Biochemist: The target is the PTS system mannose/fructose/N-acetylgalactosamine-transporter subunit IIB from Fusobacterium: MIKFCRIDDKLLHGQIVMAWTRFVGAEHIVVVNDEAAQDQFKKMTLGLAKPAGVGLSVFTVEEAIKKLGAGTKKVIMVVTGNTNDALRLAERISEIKEINYGGIRQKENAQKYGDAVFLDEKDIENSKKILEKGVEINIQQLPTHPIVYLKNLL

The starting nanobody, numbered sequentially along its chain, is: QVQLQESGGGLVQPGGSLRLSCSASGSTSSIAGLGWYRQALGKQRELVANIDITGLTYYIDSVKGRFTISRDNAKNMVYLQMNSLKPEDTAVYFCNALPYNSRRPGRGIDYWGQGTQVTVSS

In silico complex, binder last:
């Protein structure tokens, strides 16, 4: 069961990932990033950032679609790094009903939508496509922070 | 079940200070965070500050630098130190407990205290 799906451009950020994992009761974290899935050093670094007692898998987007599309009884937290990959997942994995925008770093021509969420024109286009699939988008860095829904800001 | 009891509200002049306290009792192991909301007359209840079980804090911008949230995990207490109070801080202040999984369909709702009045009058 995919309990939580999040964008974080740092993929796993220690204190943040700990808080979310505990909050949702995740048994396993699936990091979805094509570059990280193919880099043994990056996989090792991600393994050091994960909470103790929680499983970790690092998949390409296509691997994630195949593996997660089959379903599971484990409580899973999915993390991807950008709005393009989030859209690719939302288009192919029907279990994903909501995506958390946790960390999307400031960049040229981006506008601020939350304390750690900056969206450029491409991010907005991807986000609109995600919303068109019936997938909600919330902006919330930590579980104790207020929830803001992106649809109300567009 | 979690029960929350606030204390420490009152009347204070602008620039003054108050310290709010909240005790949590009952099934407190299910709580992911403790915090304070406030509701001014005719307005919606808004978050002021909260703190999770690891001590990580959050504040709304209008109180940063003036208010400090803290907790005593052993006693299940949360405190709000309010300094440099302004008339716009006048509100009923509610203690809040955020249970794990509270933001999902079919999960429990937040727990709330009865509220304590804070009045800052010139």
């Amino acid at each position: 069961m995919i309990k939580f799906c999040r964008i974080d451009d740092k993929l796993l950020h220690g204190q943040i990932v700990m808080a979310w994992t505990r909050f949702v009761g995740a048994e396993h974290i699936v990091v979805v990033n094509d570059e990280a899935a193919q880099d043994q050093f990056k996989k090792m670094t991600l393994g050091l950032a994960k909470p103790a007692g929680v499983g970790l898998s690092v998949f390409t987007v296509e691997e994630a679609i195949k593996k997660l599309g089959a379903g599971t009884k484990k409580v899973i937290m999915v993390v991807t790094g950008n709005t393009n990959d989030a859209l690719r997942l939302a288009e192919r994995i029907s279990e994903i009903k909501e995506i958390n925008y946790g960390g999307i770093r400031q960049k040229e021509n981006a506008q601020k939508y939350g304390d750690a969420v900056f969206l450029d024109e491409k991010d907005i286009e991807n986000s609109k496509k995600i919303l068109e699939k019936g997938v909600e988008i919330n902006i919330q860095q930590l579980p104790t922070h207020p929830i803001v829904y992106l649809k109300n800001l567009l | 079940q979690v029960q929350l009891q606030e204390s420490g509200g009152g009347l204070v002049q602008p620039g003054g200070s108050l310290r709010l306290s909240c005790s949590a009792s009952g099934s407190t192991s299910s709580i992911a965070g403790l915090g304070w909301y406030r509701q001014a007359l005719g307005k919606q209840r808004e978050l002021v500050a909260n703190i999770d079980i690891t001590g990580l804090t959050y504040y709304i911008d209008s109180v940063k630098g003036r208010f400090t949230i803290s907790r005593d995990n052993a006693k299940n207490m949360v405190y709000l130190q309010m300094n440099s109070l302004k008339p716009e801080d006048t509100a009923v202040y509610f203690c809040n407990a955020l249970p794990y999984n509270s933001r999902r369909p079919g999960r429990g709702i937040d727990y709330w205290g009865q509220g304590t009045q804070v009045t800052v009058s010139s």

Structural biologist: All structures and outcomes here are computed predictions, untested by experiment.

Biochemist: The first variant makes nanobody edits Y58Q and R103H. Y58 in CDR2 touches target H145 and P146; R103 in CDR3 touches target F23 and I147. Which is predicted to bind more tightly, variant or start?

Structural biologist: The start, which remains the incumbent. The variant has no reliable pose, perhaps because both edits reduce packing around the target's H145–I147 loop segment.

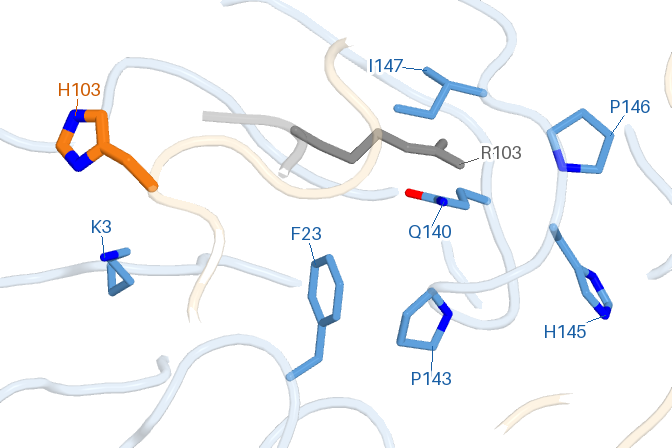
R103H overlaid on the earlier pose near target F23 and I147, with the old side chain gray, the new orange and target residues blue. Dashes in these pictures mark polar contacts in a single prediction; some don't hold up in repeat predictions, and the text doesn't count them.

Biochemist: Next come Y100P and R103S. Besides R103's contacts, these involve CDR3's Y100, which hydrogen-bonds to target R22 and lies against it and F23. Is predicted binding more or less avid?

Structural biologist: Less avid, with no dependable placement. Losing both an aromatic ring and a long side chain may uncover target F23.

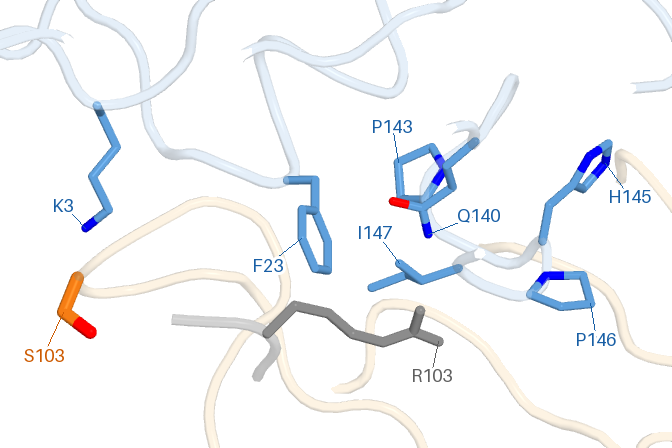
R103S overlaid on the earlier pose, near target F23 and I147.

Biochemist: A32 in CDR1 touches target F23, while N101 in CDR3 grazes target K3 and F23–G25. Would A32L with N101G help or hurt the modelled interaction?

Structural biologist: Hurt. The new contacts are uncertain; leucine may fit poorly, or glycine may loosen CDR3.

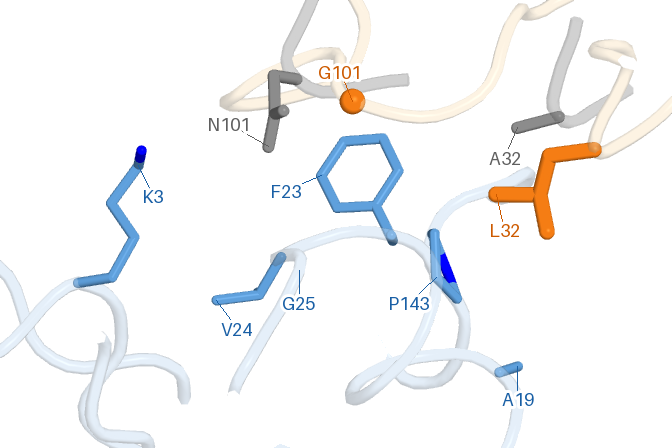
A32L and N101G with target K3, A19, F23 and V24.

Biochemist: L56 in CDR2 meets target Q15, and Y100 meets target R22 and F23. Between the L56Q, Y100D variant and the incumbent, which has tighter predicted binding?

Structural biologist: The incumbent. The variant's position is unresolved, but polar replacements plausibly sacrifice packing along the target's helix.

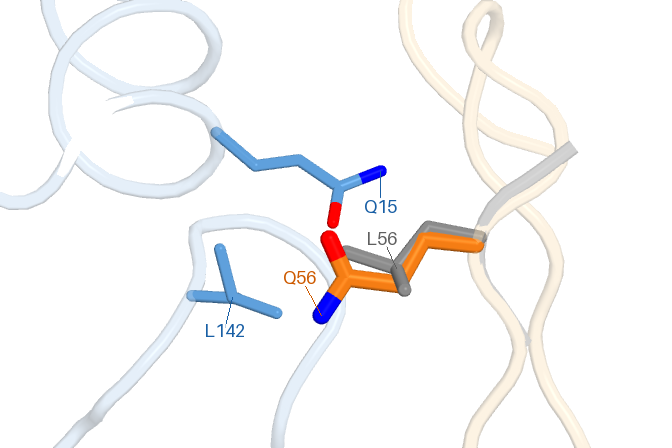
L56Q overlaid on the earlier pose, beside target Q15 and L142.

Biochemist: L56F changes that same neighbor of target Q15, while L98H changes a CDR3 residue touching target F23 and T144. Is the pair expected to bind more or less avidly?

Structural biologist: Less avidly. No trustworthy pose emerges, though histidine may be too polar beside target F23.

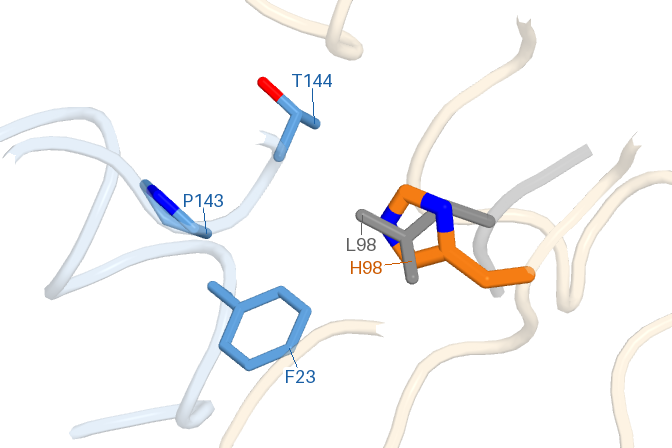
L98H with target F23, P143 and T144.

Biochemist: L98A shortens that leucine, and P99A replaces its neighbor, which brushes target F23. Do they help or hurt predicted binding?

Structural biologist: They hurt, leaving the placement uncertain. Alanine probably fills less space against the target, and losing proline may relax the loop.

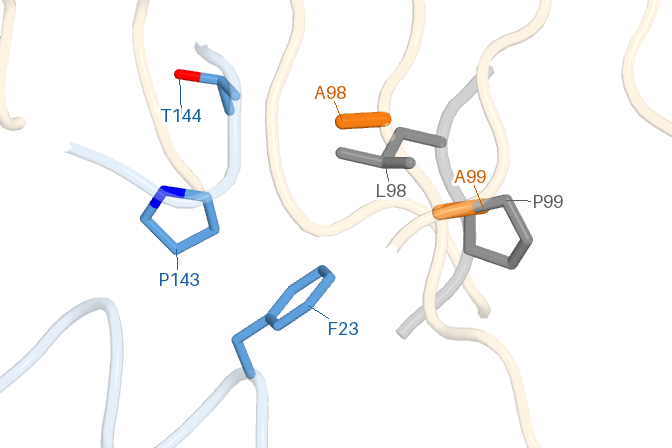
L98A and P99A with target F23, P143 and T144.

Biochemist: Now A32F with R107K. A32 touches target F23; R107 in CDR3 has no consistent partner. Does the variant or the incumbent bind more tightly in the prediction?

Structural biologist: The variant, by far, and both edits carry forward. F32 reaches target A19, F23, P143 and T144, while binder T54 gains a backbone hydrogen bond to target Q15. K107 makes no steady contact, so the ring bridging the target's helix and loop is a plausible explanation, though neither edit is tested alone.

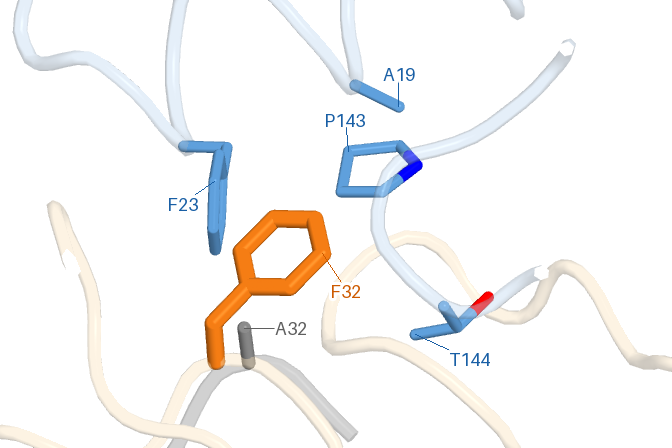
A32F with target A19, F23, P143 and T144.

Biochemist: On this new incumbent, L98 touches target F23 and T144, and CDR3's S102 skims F23. With L98I and S102P, is computed binding more or less avid?

Structural biologist: Less avid. I98 keeps target T144, but both it and binder Y100 lose their packing against target F23. P102 only grazes target K3. The edits may together reshape CDR3 unfavorably.

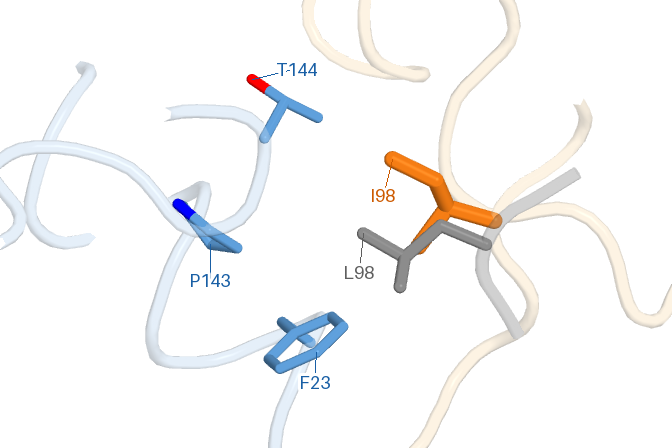
L98I with target F23, P143 and T144.

Biochemist: P99 lightly touches target F23, and Y100 rests against target R22 and F23. Would P99L with Y100F help or hurt the predicted interaction?

Structural biologist: Help, making this the incumbent. L99 still only brushes target F23, while F100 keeps F23 and loses R22. The pose shifts: binder Y37 gains target P146, binder L98 gains target P143, and binder Y58 trades target P146 for a hydrogen bond to D115. Binder N101 loses its backbone hydrogen bond with target F23. The benefit may come from this overall reseating.

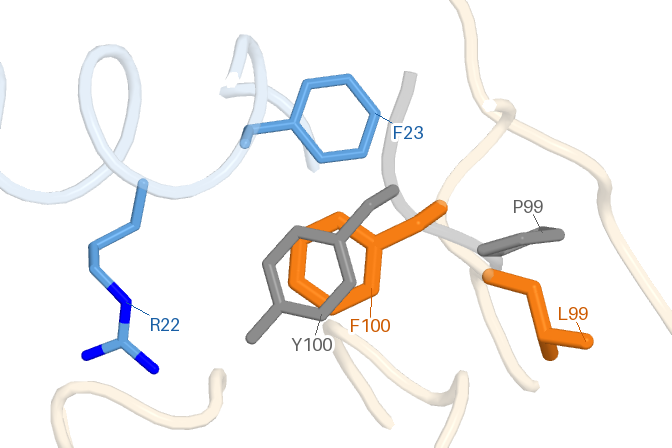
Y100F and P99L with target R22 and F23.

Biochemist: Next are L98M and G106D. L98 contacts target F23, P143 and T144; CDR3's G106 skims target F4, W20, F23 and V24. Which is predicted to bind more tightly, variant or incumbent?

Structural biologist: Neither; they look equivalent, so the incumbent stays. M98 keeps the same partners. D106 meets target F4 but sits near the like charge of target E98, which gains a salt bridge with binder R104. Gains and costs may cancel.

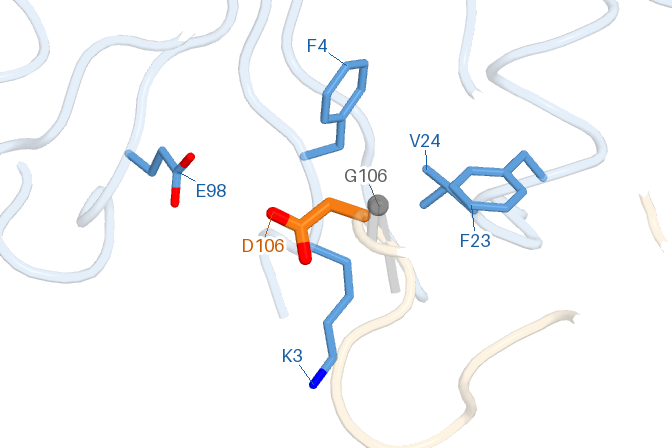
G106D with target F4, F23, V24 and E98.

Biochemist: F32 now touches target A19, R22, F23, P143 and T144. N50 in CDR2 lies against target T144, hydrogen-bonding to its backbone and side chain. Do F32W and N50F make modelled binding more or less avid?

Structural biologist: Far less avid, with no credible pose. Two enlarged side chains probably crowd target T144.

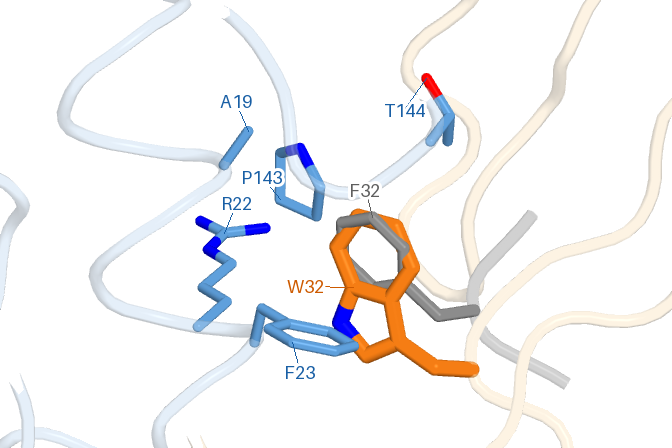
F32W with target A19, R22, F23, P143 and T144.

Biochemist: Y58 hydrogen-bonds to target D115 and touches H145; L98 sits against target F23, P143 and T144. Would Y58L with L98Y help or hurt predicted binding?

Structural biologist: Hurt badly, and the variant cannot be placed reliably. Leucine cannot supply that hydrogen bond, and tyrosine may be too bulky at binder position 98.

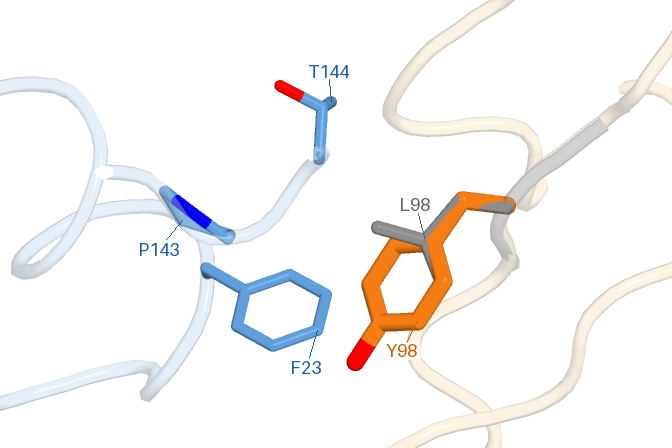
L98Y overlaid on the earlier pose, near target F23, P143 and T144.

Biochemist: N50P replaces the asparagine hydrogen-bonded to target T144, and L98I again alters the leucine against target F23, P143 and T144. Which has tighter computed binding, this variant or the incumbent?

Structural biologist: The variant, and both edits stay. P50 rests against target T144 without those hydrogen bonds, and I98 keeps target F23 and T144. Binder K107 gains a hydrogen bond to target Y149, while binder Y37 loses target P146. Compact nonpolar packing may suit this spot. Since L98I also appears in a losing variant, its value may depend on context.

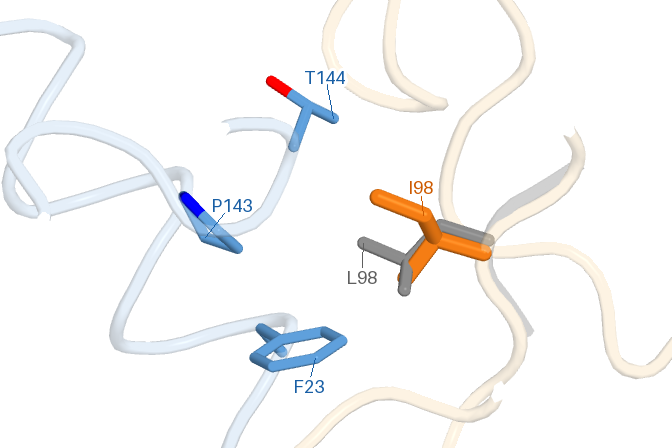
L98I with target F23, P143 and T144.

Biochemist: P50 touches target T144, and I53 in CDR2 touches target R22. Is the P50S, I53Y variant expected to bind more or less avidly?

Structural biologist: Far less avidly. Yet S50 hydrogen-bonds to target T144 and Y53 still meets target R22, so the contacts do not explain such a large drop.

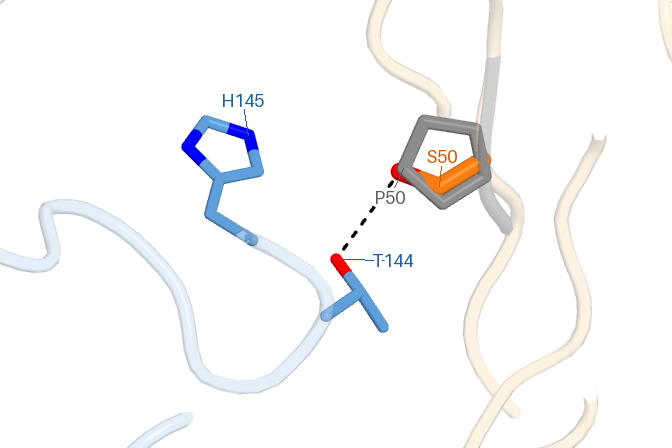
P50S with target T144 and H145.

Biochemist: G33 in CDR1 grazes target T144, and I53 lies against target R22. Would G33K with I53K help or hurt the modelled interaction?

Structural biologist: Hurt greatly, leaving no convincing pose. Lysine may not fit where glycine sits, and K53 could repel target R22.

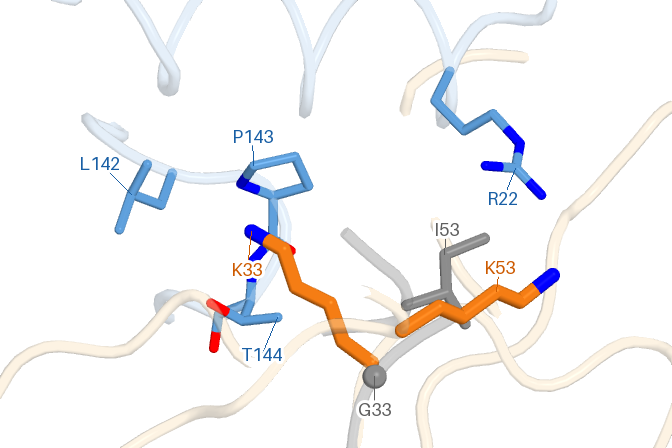
G33K and I53K overlaid on the earlier pose, near target R22 and T144.

Biochemist: Which design comes out best overall?

Structural biologist: The one carrying A32F, N50P, L98I, P99L, Y100F and R107K. Its predicted binding is far better than the start's, with a confidently modelled interface: QVQLQESGGGLVQPGGSLRLSCSASGSTSSIFGLGWYRQALGKQRELVAPIDITGLTYYIDSVKGRFTISRDNAKNMVYLQMNSLKPEDTAVYFCNAILFNSRRPGKGIDYWGQGTQVTVSS

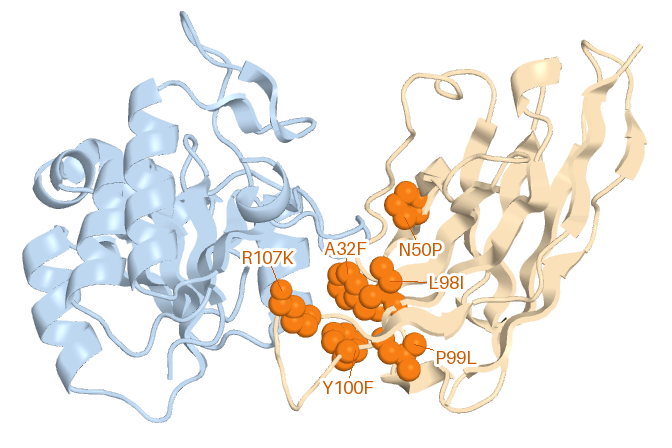
The final complex, with the target pale blue, the binder pale orange and side chains differing from the start as orange spheres.

Biochemist: What does this target want from a binder?

Structural biologist: The predictions favor nonpolar coverage of the target's helical F23 and its loop residues P143 and T144. On the binder, that means phenylalanine at 32 and 100, a medium-sized nonpolar side chain at 98, and compact proline at 50.

Around that core, they favor nonpolar binder residues I53 against target R22, L56 against target Q15, I16 and L142, and framework L47 against target H145 and P146. Binder Y58 offers a hydroxyl to target D115, while binder K107 forms a salt bridge with target E98 and a hydrogen bond to Y149.

They disfavor variants that crowd target T144, put lysine beside target R22, or remove the aromatic rings at binder 58 or 100. Because the edits come in pairs, each single-position preference remains an inference.